Target, a DUF86 domain-containing protein: MIDKEFIKTKLFLIKSYYEELEQILSFSDSEIKEDFIKLRAIERVIQLIVDEIIDINNHIVRYHPLKLPNDFQSSFLILAENNILPESFAKKIAPVVGLRNRLVHRYEKIDLDLLLNLIRKNKDDFIEYVKHILDFIQKS

Starting nanobody: QVQLQESGGGLVQPGGSLRLSCAASGTIDDDNLMGWYRQAPGKERELVASIFGYLDINYAESVEGRFTISRDNVKNTLYLQMNSLKPEDTAMYYCRDIWWGSWGQGTQVTVSS

Structure prediction before any mutation:
């Protein structure tokens, strides 16, 4: 049985972390790139958001008897197969898991222009995810 | 260590087309973030196109509608299809993976009549 209160708590955290991300992004790209504190904050906030999403996906998949995911990215596609997420959205956002893994385990320099361009263009996907999951738990 | 090699540049007339290739020495993961930069003489490098996965694509305003980025992970290759080329597109073009920091030699694109 899906624990709606577990999911709601995670969705609240995602929204809270999204607000923190917005605060950091109020600085220019130059300001962020030249300040390692801001860089670490962005990386950490993205990690926290994605970790909450992964936890929600895993919870839903465990208690929704369709398929077991063979990695974290495939959990998005399983949610799409069950009409919890639109298929196009699920395919678009699924690579964020690989980004999170690389940010946590990074041993090499990051191209900061590529990273910041991605984050600024796609940050609202996190809120779109929240809306889809809220709709799902209200209907079930 | 994945190394990236750009190719496909050349001399072309305004309105012409070129397809740039970026060959990787190893596997490019489906969840990687890659992009094309360009640098005209006397200017800073600028990001012109990026791709995250297969569907999350972004373009600079100056090239949107004319350039198309794509990837083929079976061939470990990133592409930039450049159509309707303008003299302002004349530059050295570079590909990048977000995790590998060194700039390669690039491939020259020259658009002149």
């Amino acid at each position: 049985m899906i624990d709606k209160e577990f999911i709601k708590t995670k969705l609240f955290l995602i929204k809270s972390y999204y607000e923190e991300l917005e605060q950091i992004l109020s600085f220019s790209d130059s300001e962020i790139k030249e300040d390692f504190i801001k860089l670490r904050a962005i990386e950490r906030v993205i990690q926290l958001i994605v970790d909450e999403i992964i936890d929600i996906n895993n919870h839903i998949v465990r208690y929704h008897p369709l398929k077991l995911p063979n990695d974290f990215q495939s959990s998005f596609l399983i949610l799409a197969e069950n009409n919890i997420l639109p298929e196009s959205f699920a395919k678009k956002i699924a690579p964020v898991v690989g980004l999170r893994n690389r940010l946590v385990h990074r041993y090499e320099k990051i191209d900061l222009d590529l990273l910041l361009n991605l984050i600024r263009k796609n940050k609202d996907d996190f809120i779109e995810y929240v809306k889809h999951i809220l709709d799902f738990i209200q209907k079930s | 260590q994945v190394q990236l090699q750009e190719s496909g540049g050349g001399l072309v007339q305004p309105g012409g087309s070129l397809r740039l290739s970026c060959a990787a020495s190893g596997t490019i993961d489906d969840d990687n973030l890659m992009g094309w930069y360009r640098q005209a003489p006397g200017k800073e490098r600028e990001l012109v196109a990026s791709i995250f996965g297969y569907l999350d694509i972004n373009y600079a305003e100056s090239v949107e509608g004319r350039f198309t980025i794509s990837r083929d992970n079976v061939k470990n290759t990133l592409y930039l299809q450049m159509n309707s080329l303008k003299p302002e597109d004349t530059a050295m073009y570079y590909c990048r993976d977000i995790w590998w920091g060194s700039w390669g030699q690039g491939t020259q694109v020259t658009v002149s009549s």

The site is largely helical. Target P95, V96, L99, I110, L114, L115 and L118 form a nonpolar surface bordered by charged residues, including K92, R102 and D125. Binder L33, F52, I98 and W99 initially cover this surface, while binder D29, D56 and R96 form salt bridges around it. Numbering is sequential along each chain and follows no antibody scheme. All structures and binding outcomes here are computed predictions, not measurements.

## Design 1: D31N+G35D+G53V

With D31N+G35D+G53V, predicted affinity falls far below that of the starting baseline. No reliable pose emerges. In the baseline, binder D31 hydrogen-bonds to target Q73, and binder G35 and G53 graze target L114 and P95, respectively. Larger side chains may not fit at these glycines, but the individual effects are unresolved.

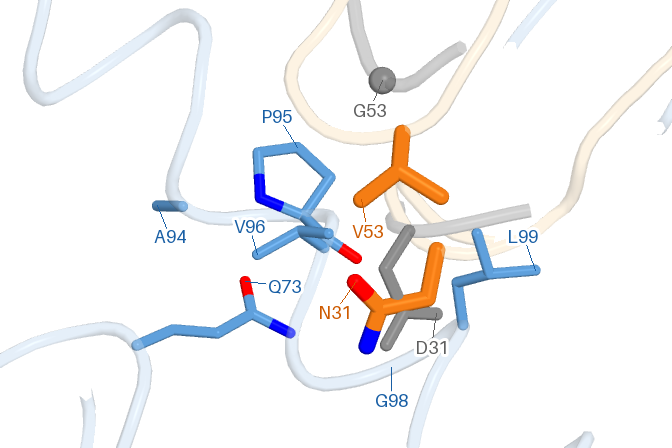
D31N and G53V are overlaid on the baseline pose near target Q73 and P95, with old side chains gray, new ones orange and target residues blue. Here and below, any dashes link polar atoms that lie close in one sampled model; the text goes by what most predictions agree on, which may be fewer bonds.

## Design 2: G35D+L55F+N58R

Set against the baseline, G35D+L55F+N58R shows far inferior predicted binding. The variant cannot be placed with confidence. G35D, shared with design 1, may put a charge against target L114, while N58R adds a positive charge where the asparagine meets target K121. Either could be costly.

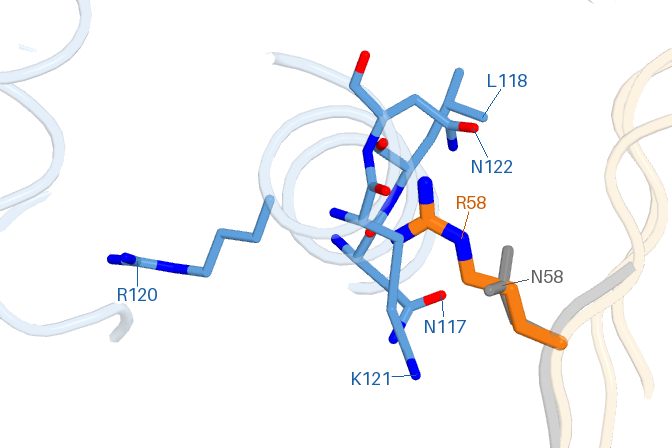
N58R is overlaid on the baseline pose near target R120 and K121.

## Design 3: D30Y+N32A+L33W

The predicted effect of D30Y+N32A+L33W on binding is favorable. In CDR1, Y30 rests on target A94 and P95, where the aspartate had no lasting contact. Binder W33 keeps the leucine's contacts with target L114 and L118 and adds L115, while binder residue 32 stays off the interface. Broader nonpolar coverage plausibly outweighs the loss of hydrogen bonds to target Q73 and D111. All three substitutions carry forward.

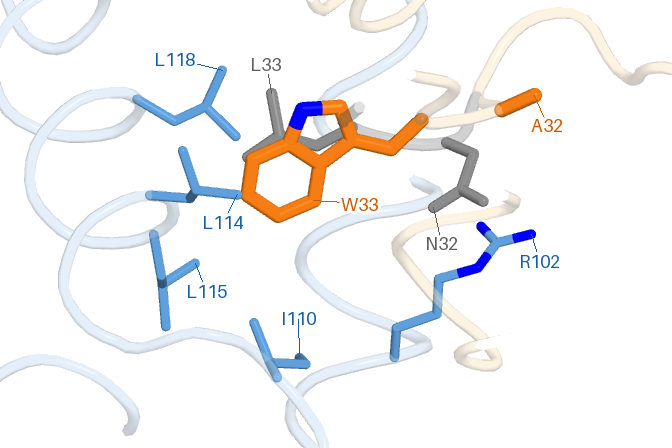
L33W and N32A are shown with target L114, L115 and L118.

## Design 4: D31S+L55A

After D31S+L55A, the binder is expected to hold the target more loosely than the baseline does. Binder S31 still touches target P95 and G98 but lacks the salt bridge that D31 now makes with target R102. In CDR2, A55 loses the leucine's contacts with target K91 and K92. Either loss may contribute, and neither substitution is kept.

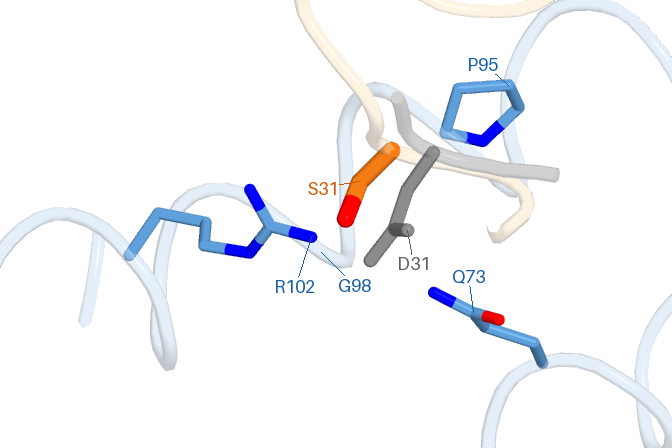
D31S is shown with target P95, G98 and R102.

## Design 5: F52P+L55G

The F52P+L55G variant is predicted to bind better. Both CDR2 positions give up contacts: P52 keeps target L118 but leaves P95, and G55 leaves target K91 and K92 and only brushes L118 and N122. The pose shifts, however, and binder Y30 gains packing on target Q73 and G98 and a hydrogen bond to the G98 backbone. Proline and glycine may reshape the loop so that the binder seats better. This becomes the baseline.

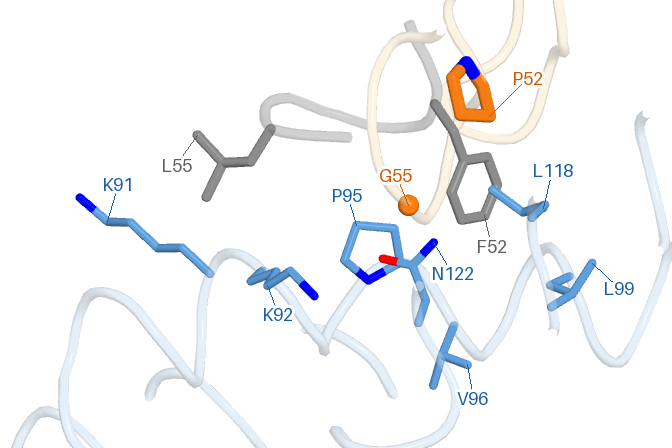
F52P and L55G are shown with target K91, K92, P95 and L118.

## Design 6: S50M+Y54W

In the prediction, S50M+Y54W leaves the binder less tightly bound. In CDR2, M50 presses on target L114, which the serine scarcely reaches. Binder W54 trades target I93 and P95 for L118 and F126. The pose moves, and binder Y30 loses its hold on target Q73 and G98, suggesting that the added bulk displaces useful contacts. The baseline stands.

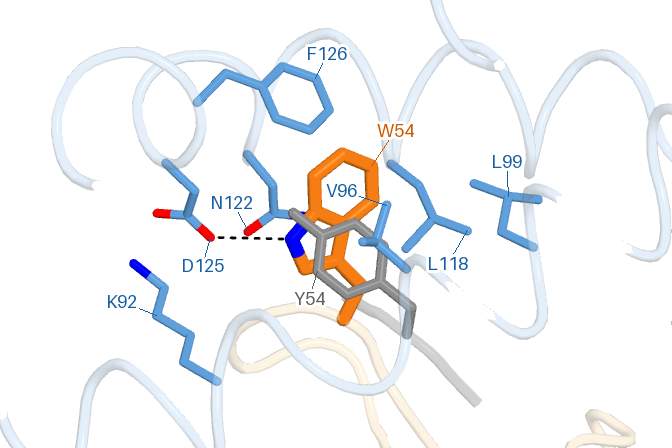
Y54W is shown with target V96, L118 and F126.

## Design 7: Y54W+N58L

If the binder carries Y54W+N58L, its predicted affinity rises. Here W54 adds target L118 and F126 while keeping I93, P95 and the hydrogen bond to D125, although the tyrosine's bond to the target N122 backbone goes. Binder residue 58 is marginal to the interface before and after. The contrast with design 6 suggests that M50 is the liability there, though L58 may also help here. Both substitutions carry forward.

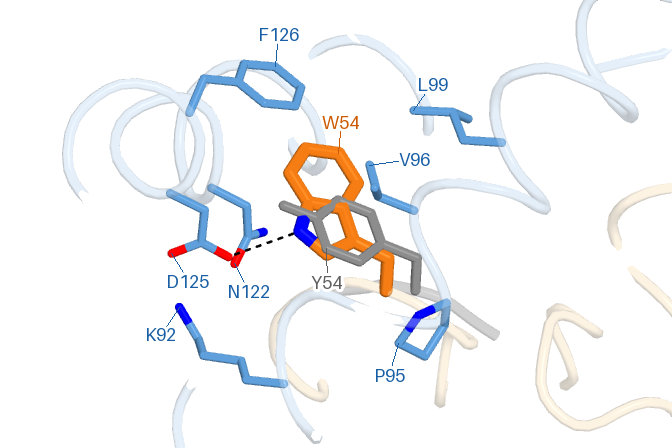
Y54W is shown with target P95, D125 and F126.

## Design 8: Y30D+D31F

Compared with the baseline, Y30D+D31F is about equal in predicted binding. Binder D30 replaces the tyrosine's packing with a hydrogen bond to target Q73. Binder F31 gives up the salt bridge to target R102 but spreads across Q73, P95, V97, G98 and R102. Gains and losses appear to cancel, and the baseline is retained.

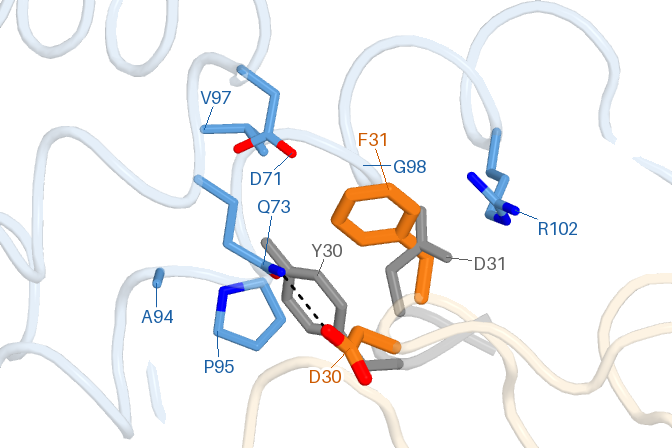
D31F and Y30D are shown with target Q73, P95 and R102.

## Design 9: D29L+D31L

The computed effect of D29L+D31L on binding is strongly detrimental. In the baseline, both aspartates form salt bridges with target R102. Binder L29 finds no stable contact, and L31 merely keeps the one with target G98. Removing both charged partners, without the broad packing of F31 in design 8, probably explains the drop. Neither substitution is kept.

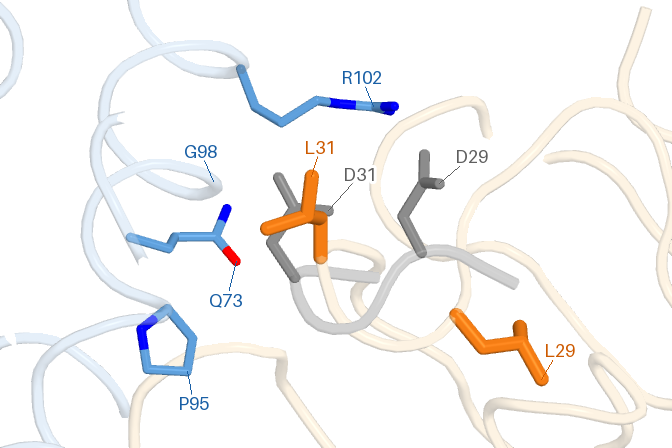
D31L and D29L are shown with target G98 and R102.

## Design 10: W33D+P52Y+I98E

After W33D+P52Y+I98E, the binder is predicted to hold on far more loosely. No dependable pose is available. Binder W33 and CDR3 residue I98 both cover target L114 in the baseline, so acids here would probably be costly to bury. Binder Y52 could also crowd target L118. The baseline is unchanged.

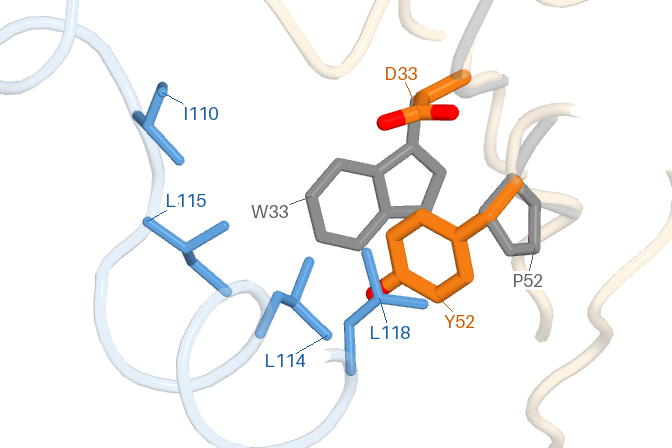
W33D and P52Y are overlaid on the baseline pose near target I110, L114, L115 and L118.

## Design 11: Y30D+W100T

The Y30D+W100T variant is expected to bind about as well as the baseline. Binder D30 only skims target Q73 and P95, and T100 in CDR3 loses the tryptophan's contact with target R106. Neither ring seems essential in this background. The baseline stays.

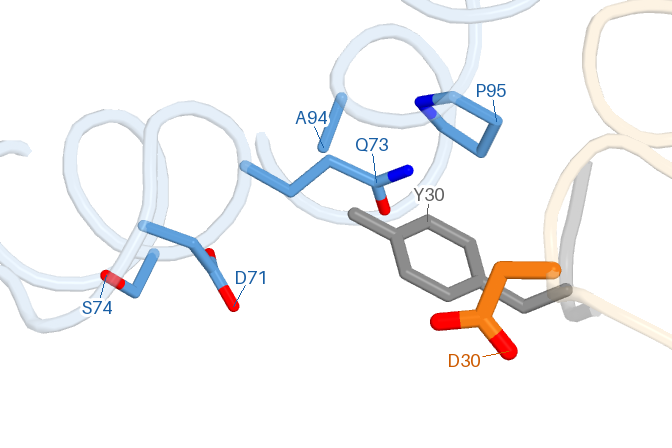
Y30D is shown with target Q73 and P95.

## Design 12: W54Y+D56Y+W100T

As modelled, W54Y+D56Y+W100T leaves the binder more tightly bound. Binder Y56 keeps its backbone hydrogen bond to target N122 and adds packing on K92, K121 and N122. The restored Y54 releases target L118 and F126 but regains its bond to the N122 backbone. Binder T100 leaves target R106, and binder D29 loses its salt bridge. A ring lying along the lysine side chains is a plausible source of the gain, though D56Y is not tested alone. All three substitutions enter the baseline.

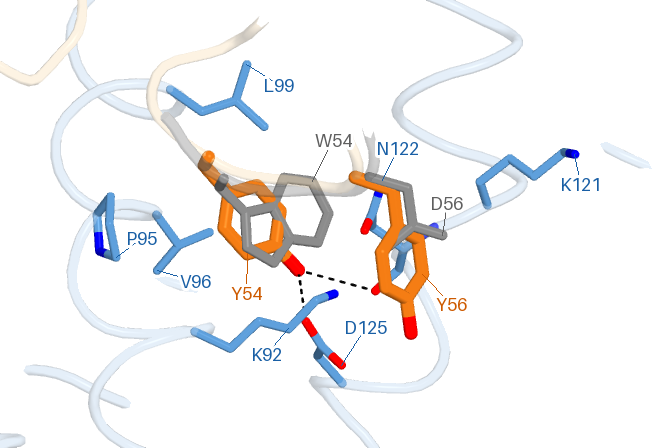
W54Y and D56Y are shown with target K92, K121, N122 and D125.

## Design 13: Y54L+I98Q

With Y54L+I98Q, predicted affinity falls sharply. The pose is uncertain. Leucine cannot reproduce the tyrosine's side-chain hydrogen bonding and probably covers less of target I93, P95, V96 and L99, while glutamine would bring a polar group to target L114. Both substitutions are dropped.

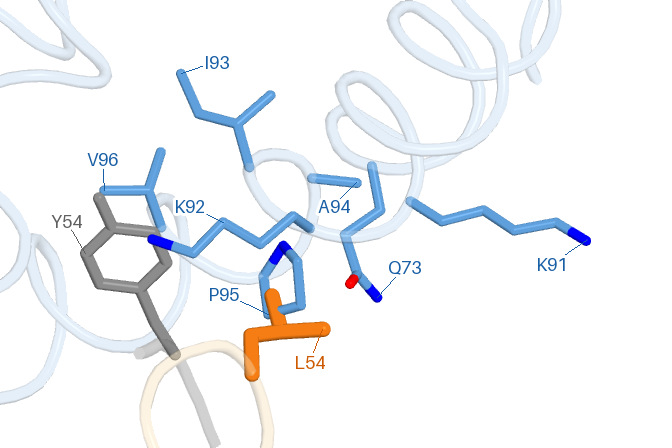
Y54L is overlaid on the baseline pose near target I93, P95 and V96.

## Design 14: Y30H+P52F

Against the baseline, Y30H+P52F shows inferior predicted binding. Binder H30 loses the tyrosine's packing and its hydrogen bond to target G98. Binder F52 adds target P95 and L99, but the pose shifts, separating binder W33 from target I110 and binder Y54 from target I93. As design 5 also suggests, more contact at position 52 need not improve the overall fit. The baseline holds.

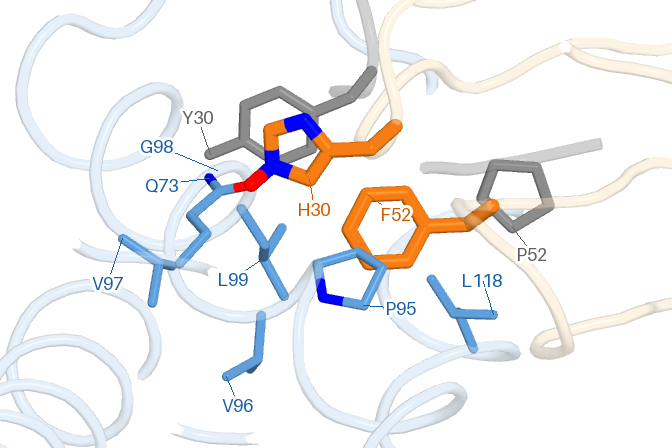
Y30H and P52F are shown with target P95, G98, L99 and L118.

## Design 15: P52N+G53S+G55L

The P52N+G53S+G55L variant is predicted to bind far worse. It yields no trustworthy pose, and the old contacts explain little: binder P52 rests on target L118, and the glycines hardly reach the target. The CDR2 loop may depend on their small size or backbone geometry. The substitutions are not kept.

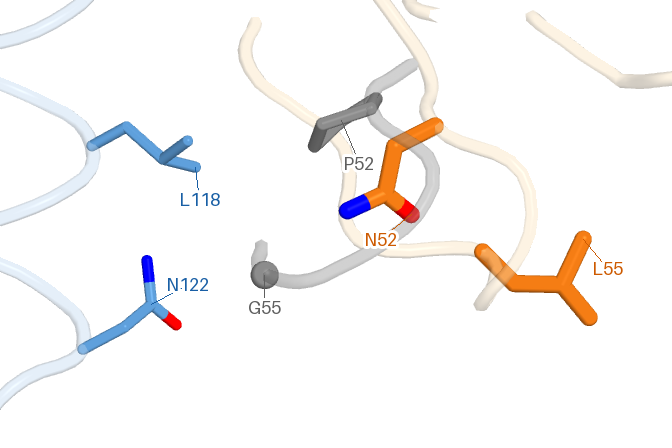
P52N and G55L are overlaid on the baseline pose near target L118 and N122.

## Final design and target preferences

Design 12 is the best overall and is predicted to bind far better than the start, from which it differs by D30Y+N32A+L33W+F52P+L55G+D56Y+N58L+W100T.

Final sequence: QVQLQESGGGLVQPGGSLRLSCAASGTIDYDAWMGWYRQAPGKERELVASIPGYGYILYAESVEGRFTISRDNVKNTLYLQMNSLKPEDTAMYYCRDIWTGSWGQGTQVTVSS

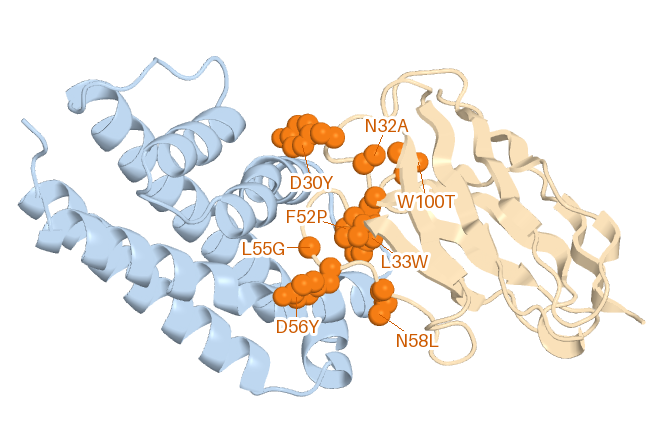
The final complex shows the target in pale blue, the binder in pale orange and side chains that differ from the start as orange spheres.

The predictions favor large nonpolar side chains over the target's nonpolar surface: binder W33 on target I110, L114, L115 and L118, binder I98 on target L114, and binder W99, which is never varied, on target L99, R102 and I110. In CDR2, they favor tyrosine or tryptophan at 54, combining packing with a hydrogen bond to target D125, and tyrosine at 56 against target K92 and K121. Compact residues (S50, P52, G53 and G55) accompany these rings. In CDR1, they favor an acidic partner for target R102, supplied by binder D31. Binder Y30 covers target Q73, P95 and G98 but is replaceable in some backgrounds.

The predictions disfavor charged or polar replacements at binder 33, 35 and 98, leucine at 54, added bulk at the compact CDR2 positions, and removal of both acids near target R102. Because every design combines substitutions, these preferences for single positions remain inferences.